The target, an XRE family transcriptional regulator from Sphingomonadales: MTLLMVVEKHLRAKALSPSRFGRQVSGDPRFVFDLRRGREPRPATTARVLAYIAGAEAAIANARGANSDGDRI

The starting design, a 90-residue minibinder: MSREERRRRHYRAIRRYLATIRRLRRIVRENPNDPRALRRVLRILARVARRIAAGIGQTDSRRILRLYIELFLIASNVATEAARALRRLQ

The site is a largely hydrophobic surface formed by the target's N-terminal segment, including Met1, Val6 and Lys9, and its helix running from Pro43 to Arg64. The binder meets it with helices 2 and 3. Each trial makes substitutions in the best binder so far, called the parent sequence. However plausible they seem, all structures and binding effects here are computed, not measured.

## Trial 1: A49G and L73R

Problem: Binder Ala49, in helix 2, grazes target Ala54, while Leu73, in helix 3, rests on target Met1 and Val6. How do A49G and L73R affect the predicted favourability of binding?

Solution: It drops sharply, and the parent sequence stays. No reliable complex emerges. Arginine may bring charge into a nonpolar patch, and glycine may loosen the helix, but their effects cannot be separated.

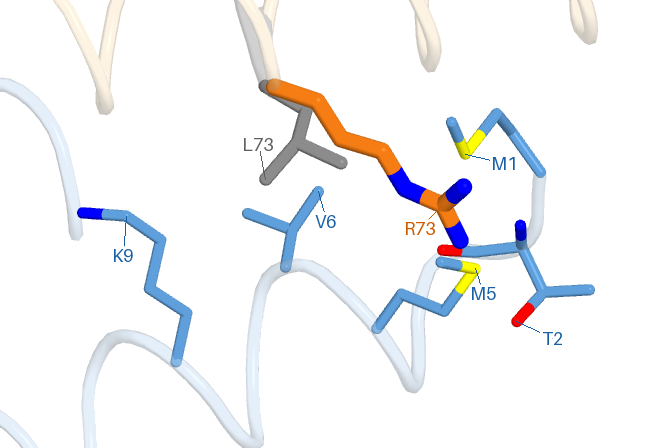
L73R laid onto the parent's pose near target Met1 and Val6, with the old side chain gray, the new one orange and target residues blue. Throughout, dashed lines are the polar contacts of just the one model drawn; a bond that most other predictions lack is treated as absent in the text.

## Trial 2: E70T and N77D

Problem: In binder helix 3, Glu70 lies against target Met1, and Asn77 brushes target Lys9. Quick check on E70T with N77D: predicted gain, loss, or wash?

Solution: A wash, so neither is kept. Thr70 loses steady contact, while Asp77 forms a salt bridge with target Lys9. The two effects may cancel.

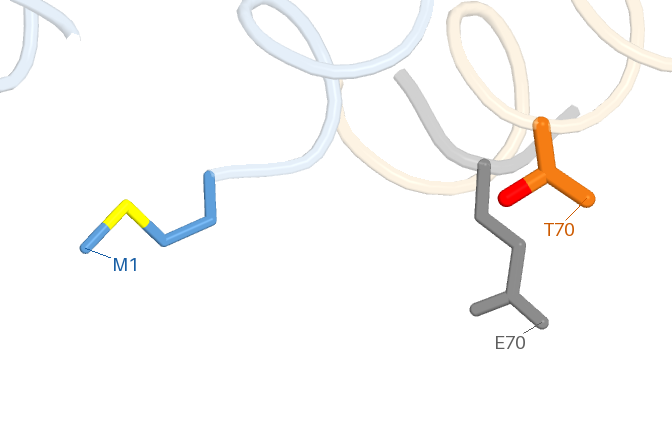
E70T beside target Met1.

## Trial 3: R50Q

Problem: Binder Arg50, in helix 2, has no steady target contact. Before R50Q goes on the order sheet, is it predicted to hurt binding?

Solution: No, it helps, and it joins the parent sequence. Gln50 settles against target Ala54, whose nonpolar surface probably suits a shorter, uncharged side chain.

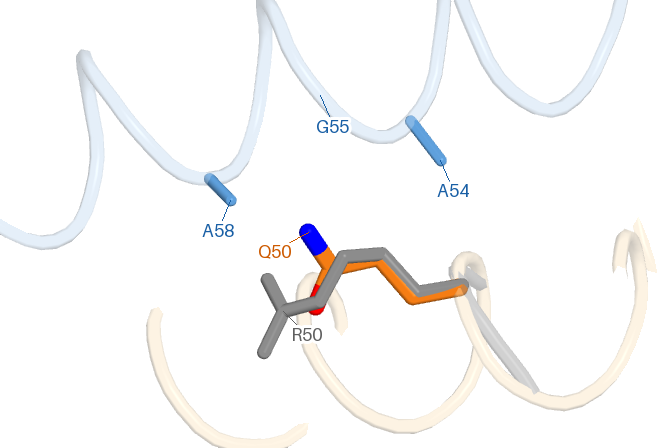
R50Q near target Ala54, Gly55 and Ala58, with the old binder laid onto the new pose.

## Trial 4: E70K, A79S and T80E

Problem: In binder helix 3, Glu70 now grazes target Thr2, Ala79 has no steady partner, and Thr80 hydrogen-bonds to target Lys9. Do E70K, A79S and T80E weaken or strengthen the modelled grip?

Solution: They strengthen it, and all are kept. Lys70 lies against target Met1, Ser79 stays unengaged, and Glu80 forms a salt bridge with target Lys9, which also gains a hydrogen bond with binder Asn77. The charge pair plausibly helps, though this trial does not isolate it.

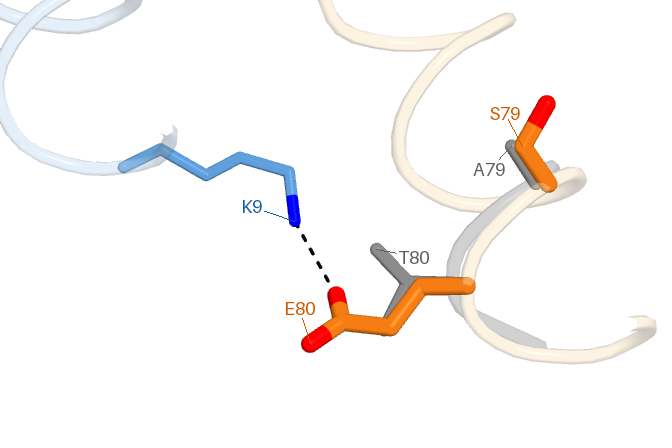
T80E and A79S with target Lys9.

## Trial 5: E80Q

Problem: Binder Glu80 pairs with the positive charge of target Lys9. Does the E80Q variant retain less predicted affinity than the parent sequence?

Solution: Yes, it retains less, so Glu80 stays. Gln80 still touches and hydrogen-bonds to target Lys9, but the salt bridge disappears, as does binder Leu65's contact with target Pro43. Glutamine is about the size of glutamate, suggesting that the charge itself matters.

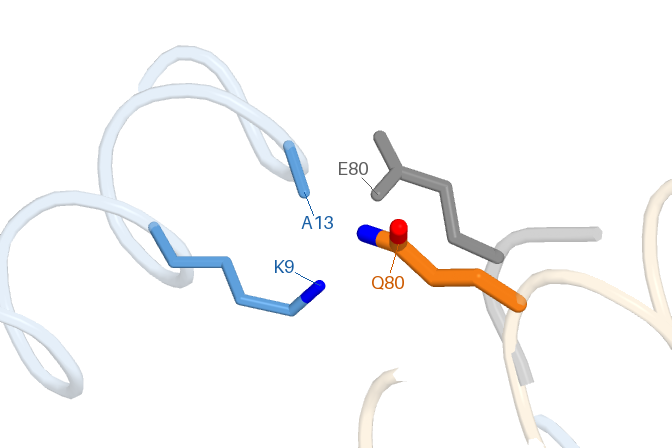
E80Q near target Lys9 and Ala13.

## Trial 6: A53N

Problem: Binder Ala53, in helix 2, nestles against target Leu50 and Ala51. How does A53N affect the computed favourability of binding?

Solution: It falls steeply, and Ala53 stays. The variant has no dependable bound structure. A larger, polar side chain probably fits poorly against this close, nonpolar surface.

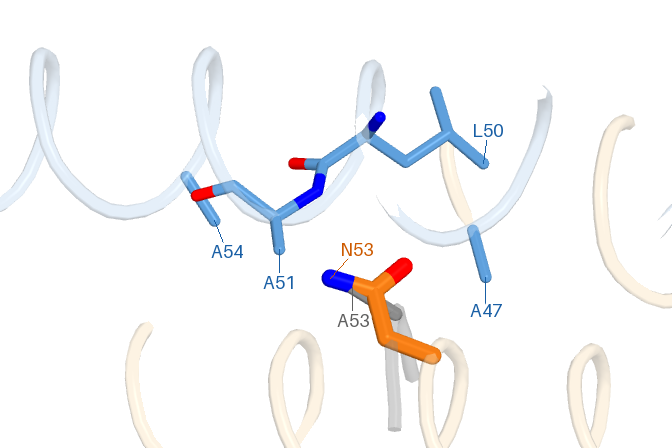
A53N near target Leu50 and Ala51.

## Trial 7: Y17L, A49L and A83E

Problem: Binder Tyr17, in helix 1, has no steady target contact; Ala49 skims target Ala54; and Ala83, in helix 3, just reaches target Arg64. Are Y17L, A49L and A83E together a predicted gain, loss, or wash?

Solution: A wash, and the parent sequence stands. Leu17 remains unengaged, while Leu49 meets target Ala54 and Glu57. Glu83 forms salt bridges with target Lys14 and Arg64 but sits near target Glu57, whose like charge may offset the gains.

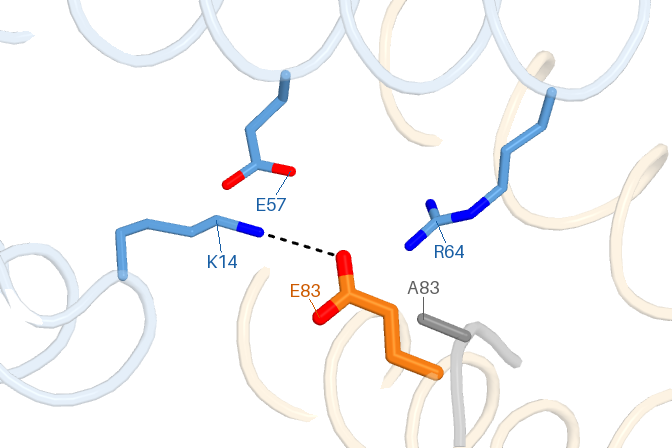
A83E among target Lys14, Glu57 and Arg64.

## Trial 8: R39F, Q50Y and F72M

Problem: In binder helix 2, Arg39 grazes target Arg64 and Gly65, and Gln50 touches target Ala54. In helix 3, Phe72 sits among target Val6, Leu50, Ile53 and Ala54. Before ordering R39F, Q50Y and F72M, should one expect binding to suffer?

Solution: Yes, severely, and all are discarded. No trustworthy arrangement is found. Losing the aromatic ring that spans both target helices is a plausible cause, although either newly introduced aromatic could also interfere.

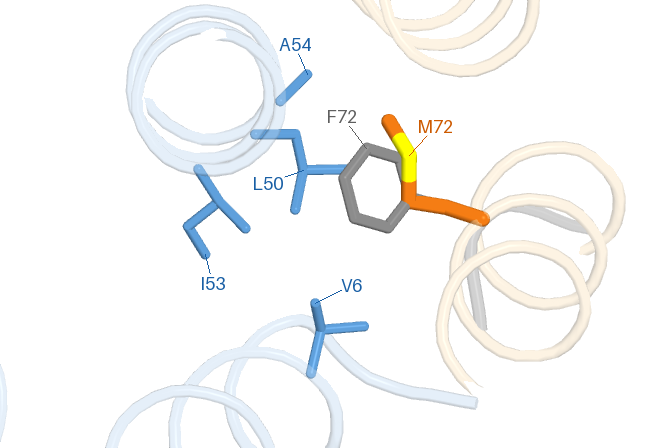
F72M laid onto the parent's pose near target Val6, Leu50, Ile53 and Ala54.

## Trial 9: A53W and K70F

Problem: Binder Ala53 contacts target Leu50 and Ala51, and Lys70 lies along target Met1. Would you say A53W and K70F weaken or strengthen the predicted grip?

Solution: They weaken it greatly, and neither is kept. The binder cannot be placed with confidence. Given the asparagine result, crowding by tryptophan seems likely, though Phe70 may contribute.

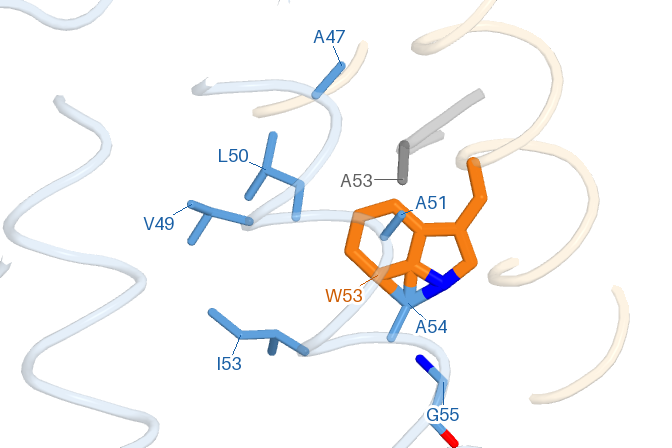
A53W near target Leu50, Ala51 and Ala54.

## Trial 10: A46G

Problem: Binder Ala46, in helix 2, rests against target Ala58. Does the A46G variant retain less computed affinity than the parent sequence?

Solution: Yes, so Ala46 stays. Gly46 makes no steady contact, and binder Leu65 loses target Pro43. Removing the methyl group probably costs both packing and helix stability.

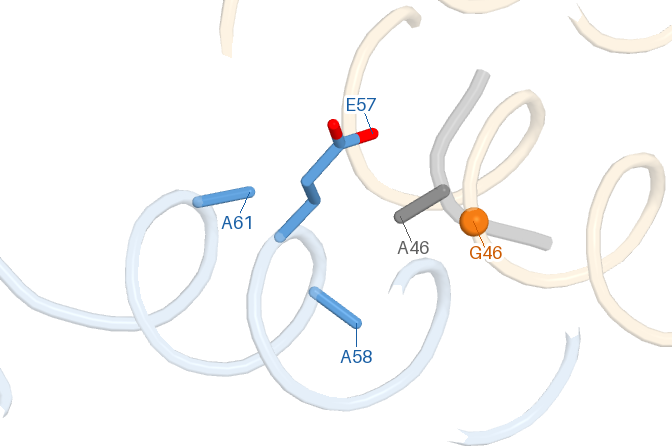
A46G near target Glu57, Ala58 and Ala61.

## Trial 11: A49L and I56A

Problem: In binder helix 2, Ala49 lightly touches target Ala54, and Ile56 presses on target Thr46, Ala47 and Leu50. How do A49L and I56A affect the predicted favourability of binding?

Solution: It goes up, and both enter the parent sequence. Leu49 reaches target Glu57, while Ala56 only skims target Ala47 and Leu50. Binder Arg62 gains contact with target Pro43, and Leu65 with target Thr46. Less bulk at position 56 may let helix 3 settle closer, but neither substitution is tested alone.

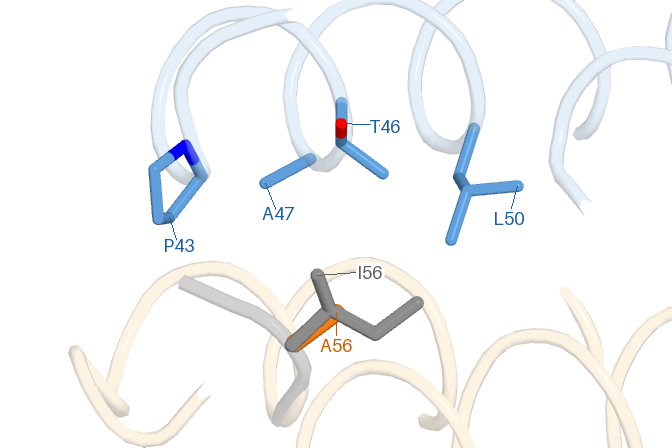
I56A near target Pro43, Thr46, Ala47 and Leu50.

## Trial 12: A53Y and R62I

Problem: Binder Ala53 sits against target Leu50 and Ala51. Arg62, in helix 3, forms a salt bridge with target Glu40 and leans on target Pro43. Quick check on A53Y with R62I: predicted gain, loss, or wash?

Solution: A large loss, so both are dropped. Tyr53 touches target Leu50, Ala51 and Ala54, but Ile62 has no steady partner. Binder Leu49, Gln50 and Leu73 lose target Glu57, Ala54 and Met5, respectively. Tyrosine may wedge the surfaces apart, compounding the lost salt bridge.

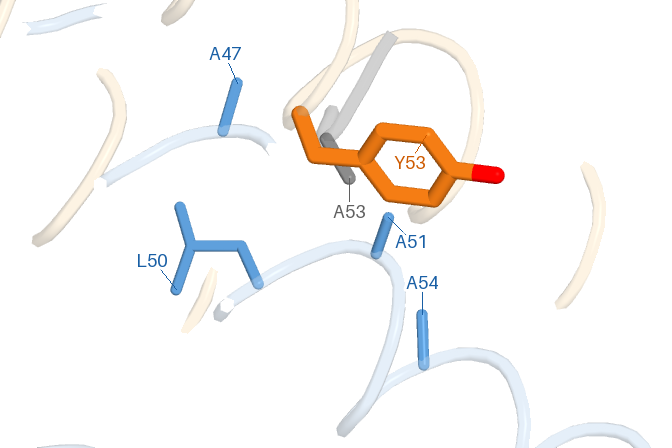
A53Y beside target Leu50, Ala51 and Ala54.

## Trial 13: A83E

Problem: Binder Ala83 now lacks steady target contact. Before A83E goes on the order sheet by itself, is it expected to hurt binding?

Solution: No, it is essentially neutral, and Ala83 stays. Glu83 lies against target Arg64 and forms a salt bridge with it. At the interface's edge, this pairing may only repay the cost of displacing water.

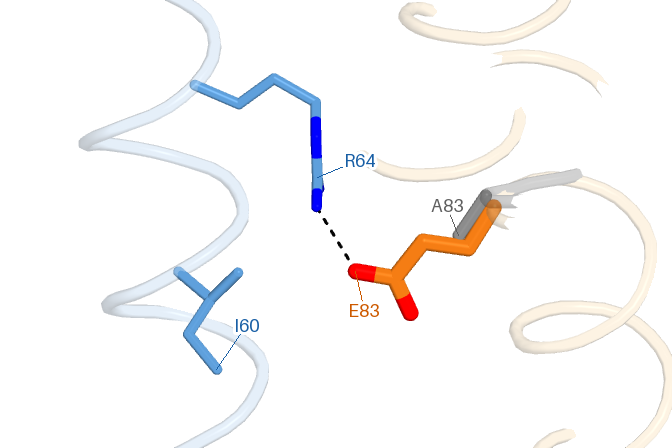
A83E near target Ile60 and Arg64.

## Trial 14: L49M

Problem: Binder Leu49 leans on target Glu57. Does L49M weaken or strengthen the modelled grip?

Solution: Neither: it is essentially unchanged, and Leu49 stays. Met49 only brushes target Ala54 and Glu57, suggesting that close packing here is not critical.

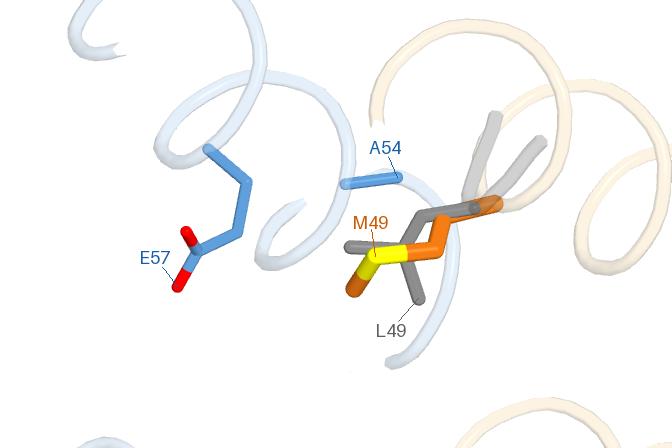
L49M beside target Ala54 and Glu57.

## Trial 15: F72W and S79V

Problem: Binder Phe72 contacts target Val6, Leu50, Ile53 and Ala54, while Ser79 grazes target Glu57. Does the variant with F72W and S79V retain less predicted affinity than the parent sequence?

Solution: No, it retains about the same, and neither is adopted. Trp72 keeps the same partners, Val79 still grazes target Glu57, and binder Ile69 gains target Met1. The patch apparently accepts a larger aromatic ring without clear benefit.

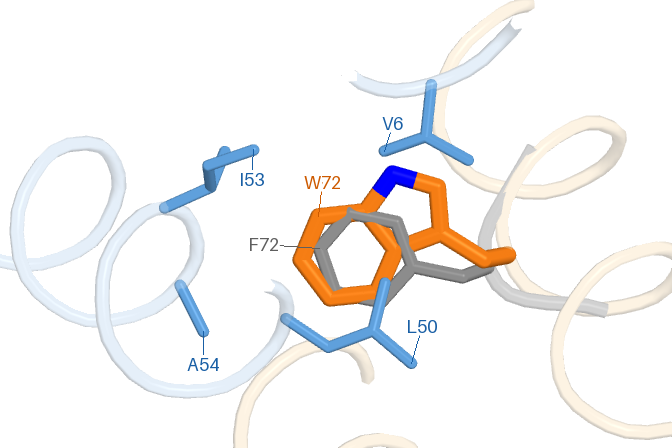
F72W among target Val6, Leu50, Ile53 and Ala54.

## Trial 16: A56D

Problem: Binder Ala56 lightly touches target Ala47 and Leu50. How does A56D affect the computed favourability of binding?

Solution: It goes down sharply, so Ala56 stays. Asp56 finds no steady partner, and the binder shifts. Its Arg39 gains target Ala61 and Asn62, and Leu42 gains target Glu57, but Ala46, Leu49 and Gln50 lose their target contacts. The shift probably avoids burying a charge against a nonpolar surface.

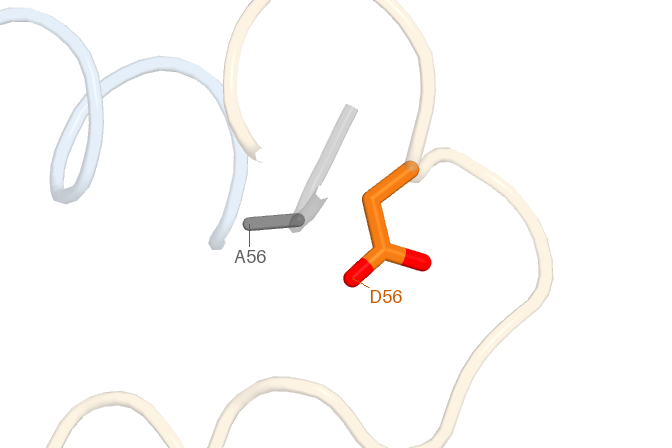
A56D with the old binder laid onto the new pose and no target residue close enough to draw.

## What the target wants

The best design comes from trial 11: MSREERRRRHYRAIRRYLATIRRLRRIVRENPNDPRALRRVLRILARVLQRIAAGAGQTDSRRILRLYIKLFLIASNVSEEAARALRRLQ

It carries A49L, R50Q, I56A, E70K, A79S and T80E, has a confidently modelled interface, and is predicted to bind far better than the starting design.

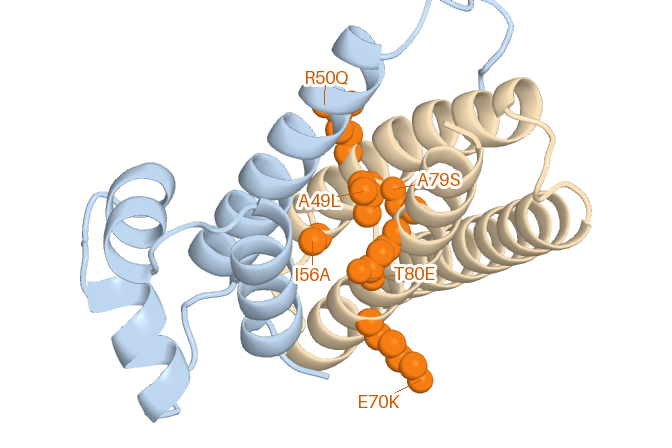
The final complex, with the target pale blue, the binder pale orange and substituted side chains as orange spheres.

The predictions favour a hydrophobic centre on binder helix 3. Position 72 suits an aromatic ring, phenylalanine or tryptophan, against target Val6, Leu50, Ile53 and Ala54, flanked by binder Leu65, Ile69 and Leu73.

Along binder helix 2, they favour alanine at 46, 53 and 56, where the target helix lies close. Glutamine is preferred to arginine at 50, and leucine or methionine serves at 49.

Around this centre, the best-supported charge pair is binder Glu80 with target Lys9, which Ser76 and Asn77 also contact. Binder Arg62 and Arg43 pair with target Glu40 and Asp71, respectively, though neither pairing is tested alone. An extra salt bridge from binder position 83 brings no clear gain.

The predictions argue against glycine at binder position 46, asparagine at 53, aspartate at 56 and removing the charge at 80. Large aromatics at 53 and arginine at 73 also look best avoided, although that evidence comes from combined substitutions.